Target, a response regulatory domain-containing protein from Planctomycetaceae: MKNVFVLEERTHIVSELRWQFEGQSEWSITGFSSEQALFQQAMQENSDSLLVILDFSAGKTVCLQFLQRYQGAHSRFPVMVFSPDPLQNLEWALRELGVFHIQSGELEPERIAKICRWQLVPDPQKRQTHLQTTCFTSPHPEEPNGKQGS

Starting design, a minibinder of 94 residues: SEEEKREELQAELFVFMMAAIKKAAAINPNATEKEIVEAMKKELRGILGLMKKFPPEEVVELFAKAASFYPPEHPFVQAVMKNKEEIVRTVMNE

This is the structural model for those sequences.
């Protein structure tokens, strides 16, 4: 099961992505209006099979609080951001904190779906640059990336 | 609302501080305490405009909270926590 968790209030990213993955039962797209609820559910999932999308629309503060509170958690799964408005100077800060992709402007569900496939579909030729992007390591020596062959 | 706008600015400042700490730590992994303090001052100067929207004591508290997000045993984090007042207040008094 490949899980995409979307932090959104009133945008329809979940609906658009479900349409992009219609008929593909291995994909599950779930919307959350609370950063706490998203985090609690994300910690119960296999990190190799989870992608988090933060929708900065009317929920910019909630999305920033997710990054603030759960830095250790996003080291286990990829985080991307969608923002209809330009992020300007905030982009470098988000990338420094391990956000691997930022999409600004119009919502392009087909492009987001492509990114989901690239990130979650096993491919031995994938880049591995997001695994240790910080000079600070999480105190999880038993599962440094959570990825396994099973 | 004014309260919502202030909360948003605080969340932005916090994220910038987290990113600044991470960036400065990556530049010189063998930095001395003095070098760490100067690197952090340099990074915080880049967000001075946002910092000045808040009282200095609140900025110090937020900076400490951002640093505490990283492993407390890391020498860079320890140096930041020890010197947080000097780092923030020096930059804000410029």
């Amino acid at each position: 099961m490949k899980n995409v968790f979307v932090l959104e209030e009133r945008t329809h990213i979940v609906s658009e992505l479900r349409w992009q993955f219609e008929g593909q039962s291995e994909w599950s797209i779930t919307g959350f209006s609370s950063e706490q609820a998203l985090f609690q559910q994300a910690m119960q999932e296999n990190s190799d099979s989870l992608l988090v999308i933060l929708d900065f629309s009317a929920g910019k503060t909630v999305c920033l609080q997710f990054l603030q509170r759960y830095q250790g958690a996003h080291s286990r799964f990829p985080v991307m951001v969608f923002s209809p408005d330009p992020l300007q100077n905030l982009e470098w800060a988000l990338r420094e904190l391990g956000v691997f992709h930022i999409q600004s402007g119009e919502l392009e569900p087909e492009r987001i779906a492509k990114i989901c496939r690239w990130q979650l579909v096993p491919d031995p030729q994938k880049r591995q640059t997001h695994l240790q992007t910080t000079c600070f390591t999480s105190p999880h020596p038993e599962e440094p990336n959570g990825k396994q062959g099973s | 609302s004014e309260e919502e706008k202030r909360e948003e600015l605080q969340a932005e400042l916090f994220v910038f501080m987290m990113a600044a700490i991470k960036k400065a730590a990556a530049i010189n992994p063998n930095a001395t305490e003095k070098e760490i303090v100067e690197a952090m001052k340099k990074e915080l100067r880049g967000i001075l405009g946002l910092m000045k929207k808040f009282p200095p004591e609140e900025v110090v508290e937020l900076f400490a909270k951002a640093a505490s997000f990283y492993p407390p045993e890391h020498p860079f984090v320890q140096a930041v926590m020890k010197n947080k007042e000097e780092i923030v207040r020096t930059v804000m008094n410029e």

The site on the target combines a helical surface, including K60, L64, Q68, W92, E96 and L97, with a loop carrying F136. The binder lays helix 1 across that surface, while residues from helices 1 and 4 and the loop after helix 3 gather around F136. All structures and effects on binding here are computed predictions, not measurements.

## Design 1: A25G

What follows when A25G removes a methyl group from binder helix 1?

The change is predicted to destabilize the complex, so alanine stays. A25 rests against target F136, whereas glycine hardly reaches it, and binder K22 loses its contact with that ring too. The methyl probably helps seat F136, and glycine may also loosen the helix.

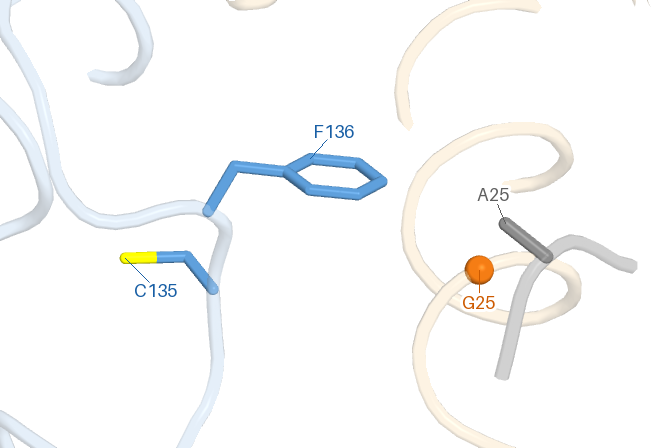
A25G, with the old side chain in gray, the new residue in orange, and target C135 and F136 in blue. Each close-up shows one of several predicted models, with close polar atoms joined by dashes; only those that persist from model to model count as bonds in the text.

## Design 2: V77F

How does the binder fare with V77F, an aromatic ring in helix 4?

It scores far below the starting design. Valine touches target F136, but with phenylalanine the binder cannot be placed reliably, so there are no new contacts to interpret. The larger ring may crowd the space F136 occupies. V77 is retained.

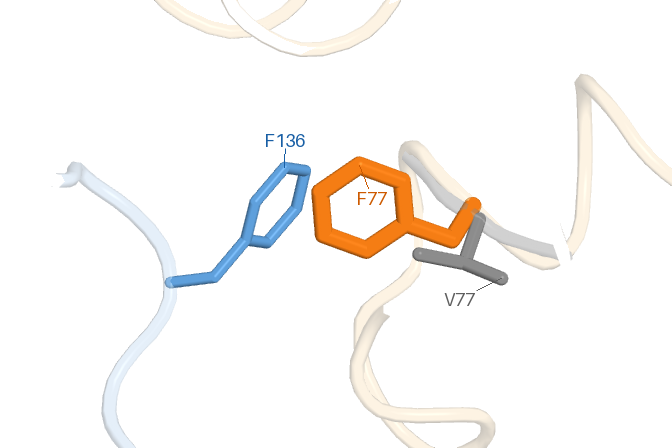
V77F beside target F136, with the variant laid onto the earlier design's pose.

## Design 3: Y70I

What does Y70I do in the binder loop after helix 3?

It is predicted to impair binding severely and is dropped. Tyrosine lies against target F136, while the isoleucine variant has no dependable bound arrangement. Isoleucine is hydrophobic, but its short, branched shape seems a poor substitute for a flat ring.

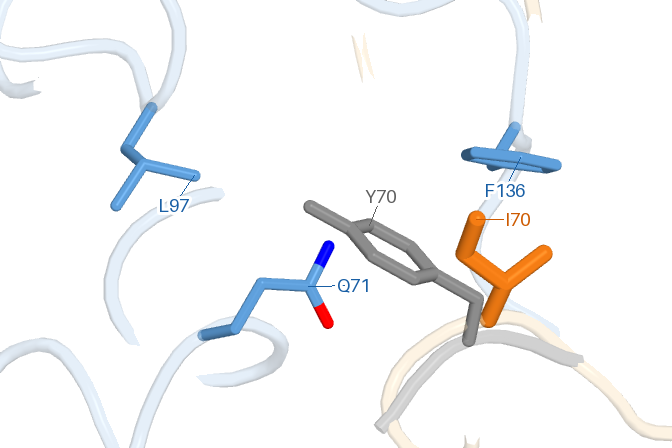
Y70I superimposed on the earlier design's pose, with target Q71, L97 and F136.

## Design 4: L50E

L50E puts a negative charge on binder helix 2; what is the effect?

This design scores above the start and becomes the best design so far. Leucine has no consistent contact with the target, whereas glutamate just brushes target N89. Elsewhere, binder E12 gains contact with target L64. A polar side chain plausibly suits the neighboring asparagine, although such a light touch explains little on its own.

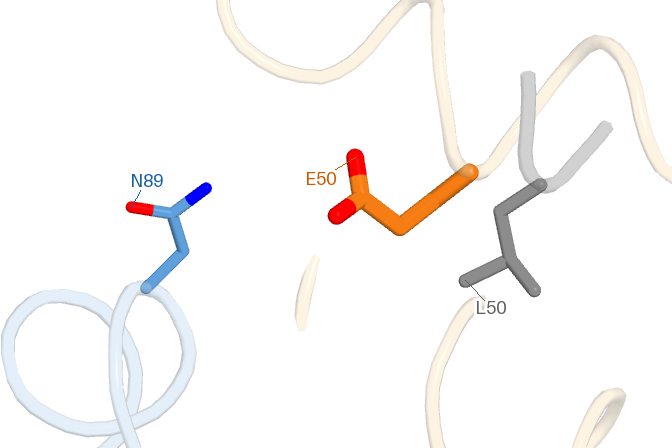
L50E with target N89.

## Design 5: Y70T

With L50E carried forward, how does the small, polar replacement Y70T compare?

A large destabilization of the complex is predicted, and tyrosine stays. Unlike Y70, which meets target F136, threonine finds no lasting partner. The binder shifts, its A25 and P71 part from F136, and its M18 leaves target Q68. The tyrosine therefore appears to support contacts beyond its own.

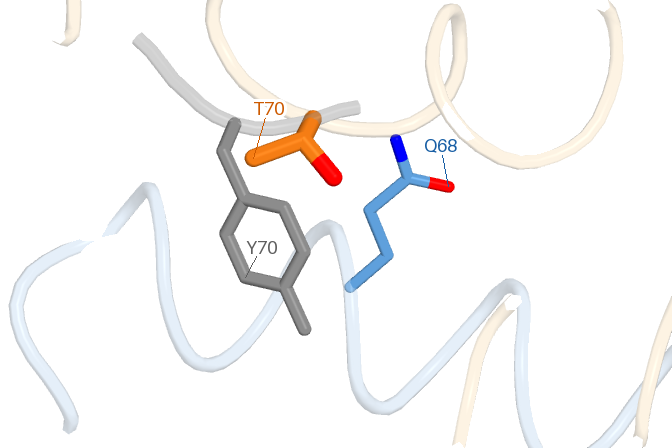
Y70T and target Q68, with the old binder laid onto the new pose.

## Design 6: Y70M

What about Y70M, which puts a long, flexible side chain in the same loop position?

It scores far below the best design so far and is discarded. Methionine does not maintain the tyrosine's contact with target F136. As the binder moves, its A25 and P71 lose F136 and its K23 loses target E96. Hydrophobic length apparently cannot replace the ring.

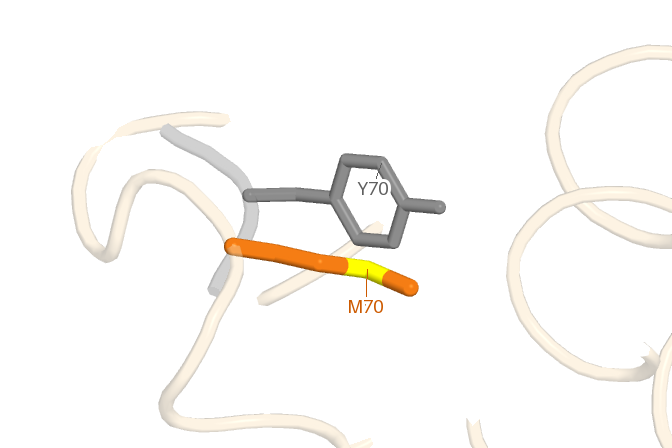
Y70M with the old binder overlaid on the new pose and no target residue close enough to draw.

## Design 7: E8A

What happens when E8A trims a glutamate early in binder helix 1?

Binding is predicted to be greatly impaired, so E8 remains. The glutamate lies along target K60, and with alanine no trustworthy placement emerges. Alanine gives up both reach and a charge complementary to lysine, and either loss could matter.

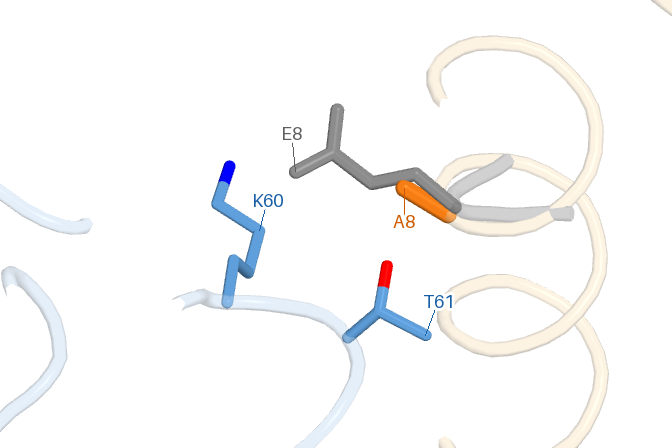
E8A laid onto the earlier design's pose, near target K60 and T61.

## Design 8: E8D

E8D keeps that charge on a shorter side chain; how does it score?

It scores far below the best design so far and is set aside. Aspartate forms a salt bridge with target K60, where glutamate simply rests against it. However, binder E12 loses target L64, and binder V77 loses target F136. Together with E8A, this suggests that glutamate's length matters, and that a new salt bridge can come at a cost elsewhere.

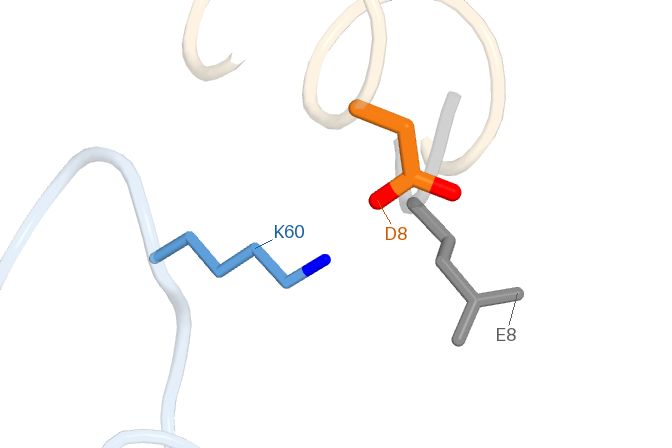
E8D and target K60, with the old binder superimposed on the new pose.

## Design 9: H74Y

How does the complex respond to H74Y, a larger ring in the binder loop?

The change is predicted to destabilize it, and histidine is kept. H74 touches target F136, whereas tyrosine makes no persistent target contact. Binder A25, Y70 and P71 lose F136 as well, so the extra bulk probably disturbs the whole cluster.

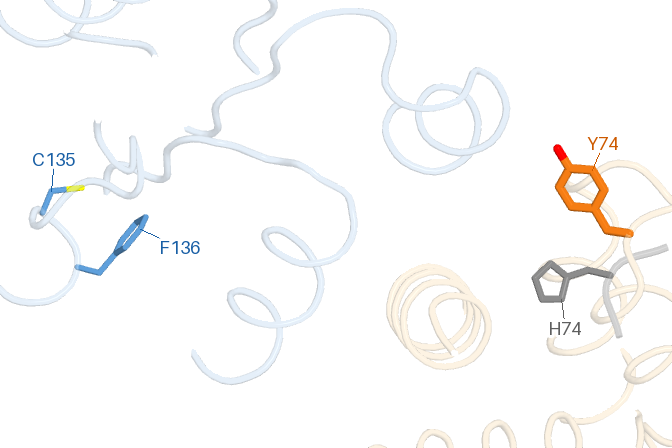
H74Y with target C135 and F136.

## Design 10: A26R

What comes of A26R, a long, positively charged side chain on binder helix 1?

It is predicted to improve binding greatly, and it joins L50E in the best design so far. Alanine only grazes target C135, but arginine reaches target E96 and forms a salt bridge. Binder Y70 also gains target A73, while binder M18 loses target Q71. The likely benefit is a charge pair at a position that previously offered the target little.

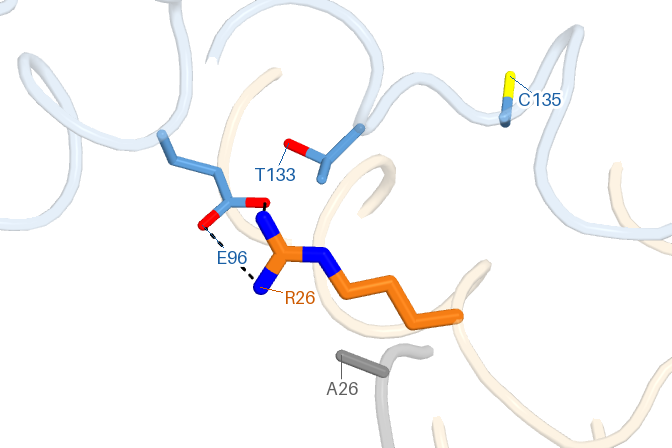
A26R with target E96, T133 and C135.

## Design 11: E12D

E12D shortens an acidic side chain in binder helix 1 by one carbon; what results?

The design scores far below the best design so far, so glutamate stays. E12 forms a salt bridge with target K60 and lies against both K60 and L64. With aspartate, the binder's position becomes uncertain. Glutamate's reach may be needed to pair the charges while also covering the leucine.

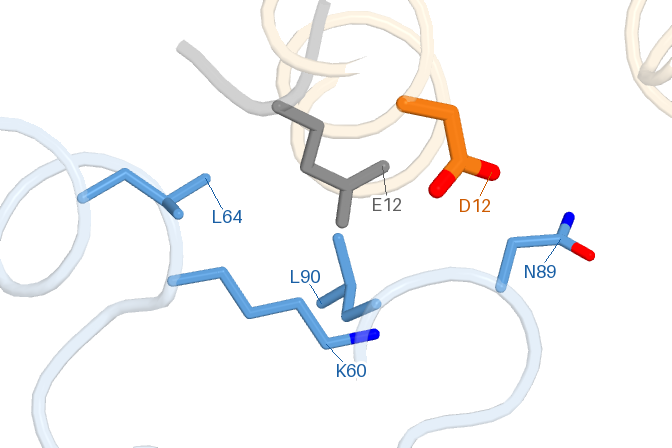
E12D with target K60, L64, N89 and L90.

## Design 12: Y70R

How does Y70R, a positive charge in the binder loop, affect the prediction?

It is predicted to destabilize the complex strongly and is not kept. Y70 now sits against target A73, whereas arginine only skims target Q71. The binder shifts and its E43 meets target W92, but binder F16, A19 and P71 lose target A93, L97 and F136, respectively. Every replacement tried here points to a need for tyrosine's shape, though none separates the ring from its hydroxyl.

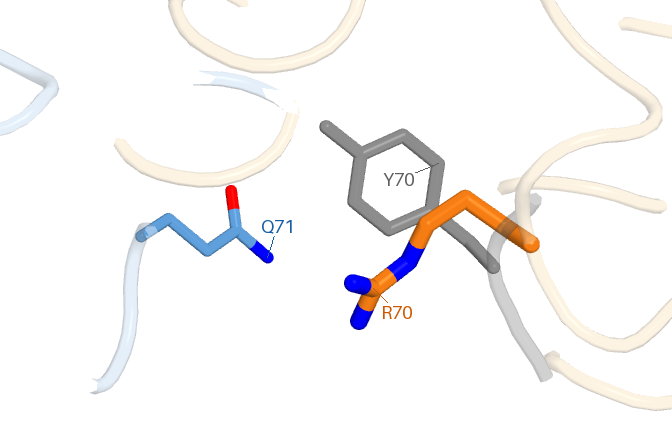
Y70R and target Q71, with the old binder laid onto the new pose.

## Design 13: A11W

What is the effect of A11W, which places a tryptophan on binder helix 1?

A large impairment of binding is predicted, and alanine is retained. A11 fits against target L64, while the tryptophan variant cannot be positioned with confidence. The helix probably passes too close to the target here to admit so large a side chain.

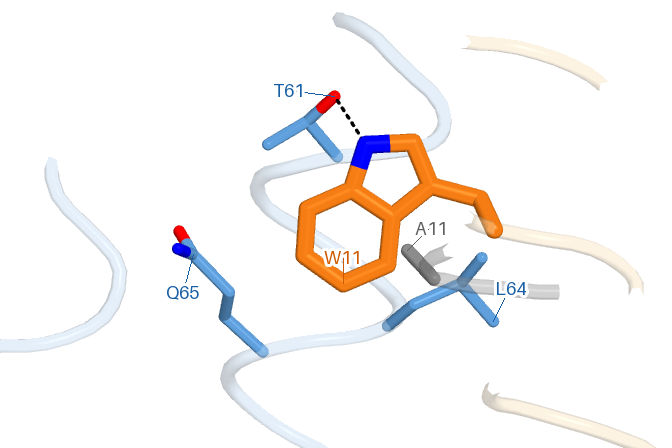
A11W with target T61, L64 and Q65.

## Design 14: P71Y

Where does P71Y, which exchanges a loop proline for tyrosine, leave the binder?

It scores about level with the best design so far, which keeps its proline. P71 touches target F136. Y71 instead makes a backbone-to-backbone hydrogen bond with F136 and lies against target S138 and P139. Binder M18 and K22 gain contacts with target Q71, and binder K23 gains a backbone hydrogen bond to target E96, while binder Y70 loses target A73. The contacts do not explain why these additions bring no net gain.

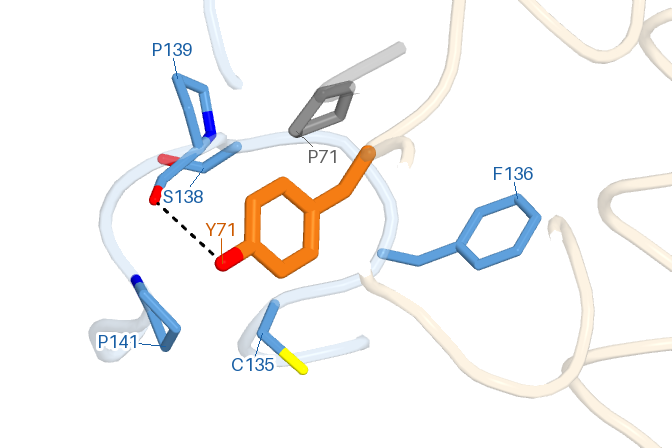
P71Y with target C135, F136, S138, P139 and P141.

## Design 15: F14T

What does F14T, from aromatic to small and polar, do in binder helix 1?

It is predicted to stabilize the complex and is carried forward with L50E and A26R. Threonine touches target Q68, as phenylalanine does. In addition, binder A11 now makes a backbone hydrogen bond to Q68, and binder V15 settles against it. Removing the ring may let this glutamine approach the helix more closely.

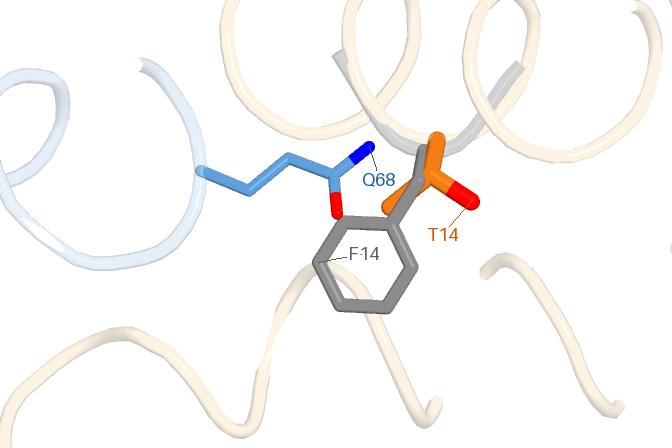
F14T with target Q68.

## Design 16: F69L

How does F69L, in binder helix 3, compare with the best design so far?

Predicted binding is essentially unchanged, and F69 stays. Phenylalanine contacts target Q68 and R69, while leucine keeps only Q68. Neither the ring nor its contact with R69 seems essential.

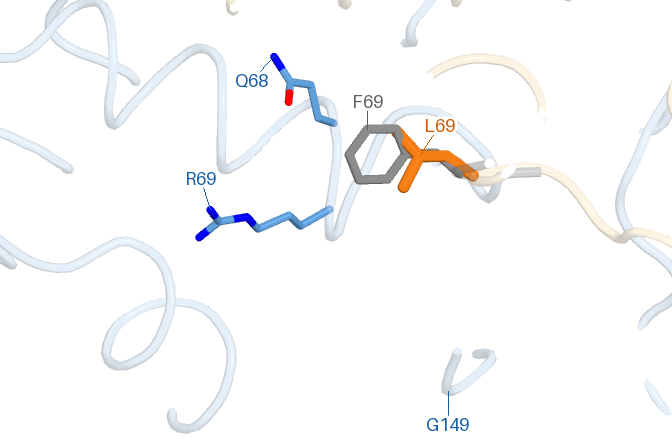
F69L with target Q68, R69 and G149.

## Design 17: A19K

What happens when A19K introduces a lysine partway along binder helix 1?

The design scores far below the best design so far and is dropped. A19 nestles among target W92, A93, E96 and L97, and the lysine variant yields no reliable bound structure. Although E96 offers an opposite charge, this largely hydrophobic spot is probably too tight for lysine.

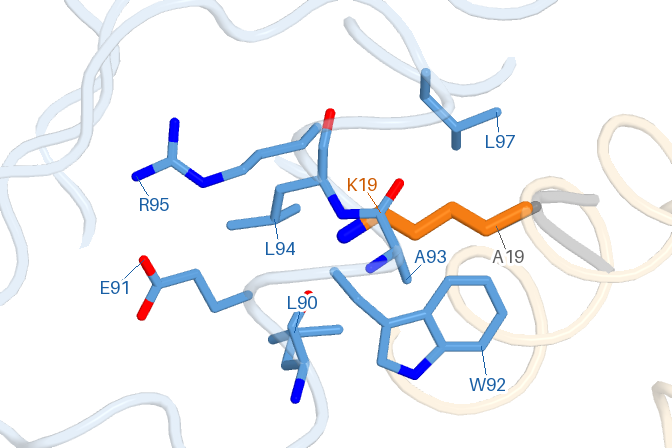
A19K laid onto the earlier design's pose, with target residues including W92, A93 and L97.

## Design 18: A19W

And how does A19W, a hydrophobic ring at the same position, fare?

It is predicted to impair binding sharply, so alanine remains. Tryptophan keeps the alanine's contacts with target W92, A93 and E96, but not L97. The binder shifts, its V15 loses target Q68 and L97, and its K22 loses a hydrogen bond to the backbone of target G72. Since both lysine and tryptophan do poorly, size is the likely obstacle.

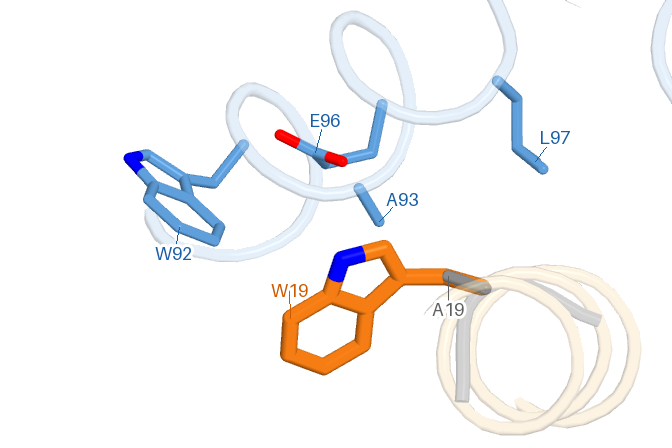
A19W with target W92, A93, E96 and L97, and the old binder overlaid on the new pose.

## The overall best design

The best design carries F14T/A26R/L50E, scores far above the start and has a confidently predicted interface.

Its sequence: SEEEKREELQAELTVFMMAAIKKAARINPNATEKEIVEAMKKELRGILGEMKKFPPEEVVELFAKAASFYPPEHPFVQAVMKNKEEIVRTVMNE

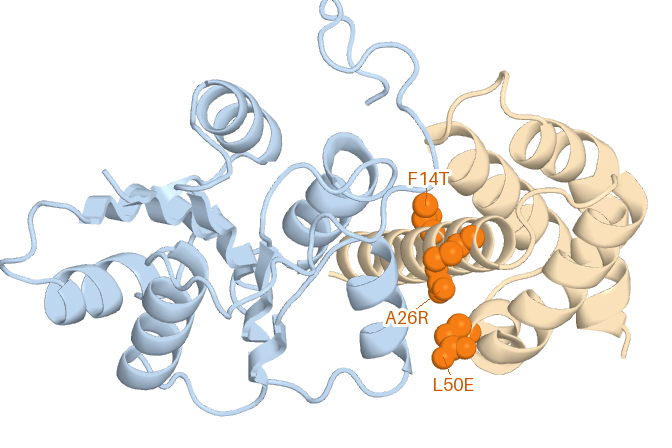
The whole final complex, with the target in pale blue, the binder in pale orange and the side chains that differ from the start as orange spheres.

## What this target wants from a binder

The predictions favor a closely fitting helix 1 with a hydrophobic center. Binder V15, F16 and M18 together cover target L64, L90, W92 and L97, although these binder positions are not varied here. Alanine is favored at binder positions 11 and 19, where space appears limited, and threonine is preferred to phenylalanine at position 14, beside target Q68.

Around that center, the predictions favor polar side chains with enough reach: glutamates at binder positions 8 and 12 for target K60, arginine at 26 for target E96, and glutamate at 50, which hydrogen bonds to target N89 in the final model. Target F136 is best served by keeping binder A25, Y70 and H74 around it, with V77 nearby. Binder K22 also touches that ring and hydrogen bonds to the target backbone. Binder positions 69 and 71 are more tolerant, accepting leucine and tyrosine, respectively, with no clear gain.

The predictions argue against bulky replacements at binder positions 11, 19, 74 and 77, shorter side chains at 8 and 12, glycine at 25, and giving up the tyrosine at 70.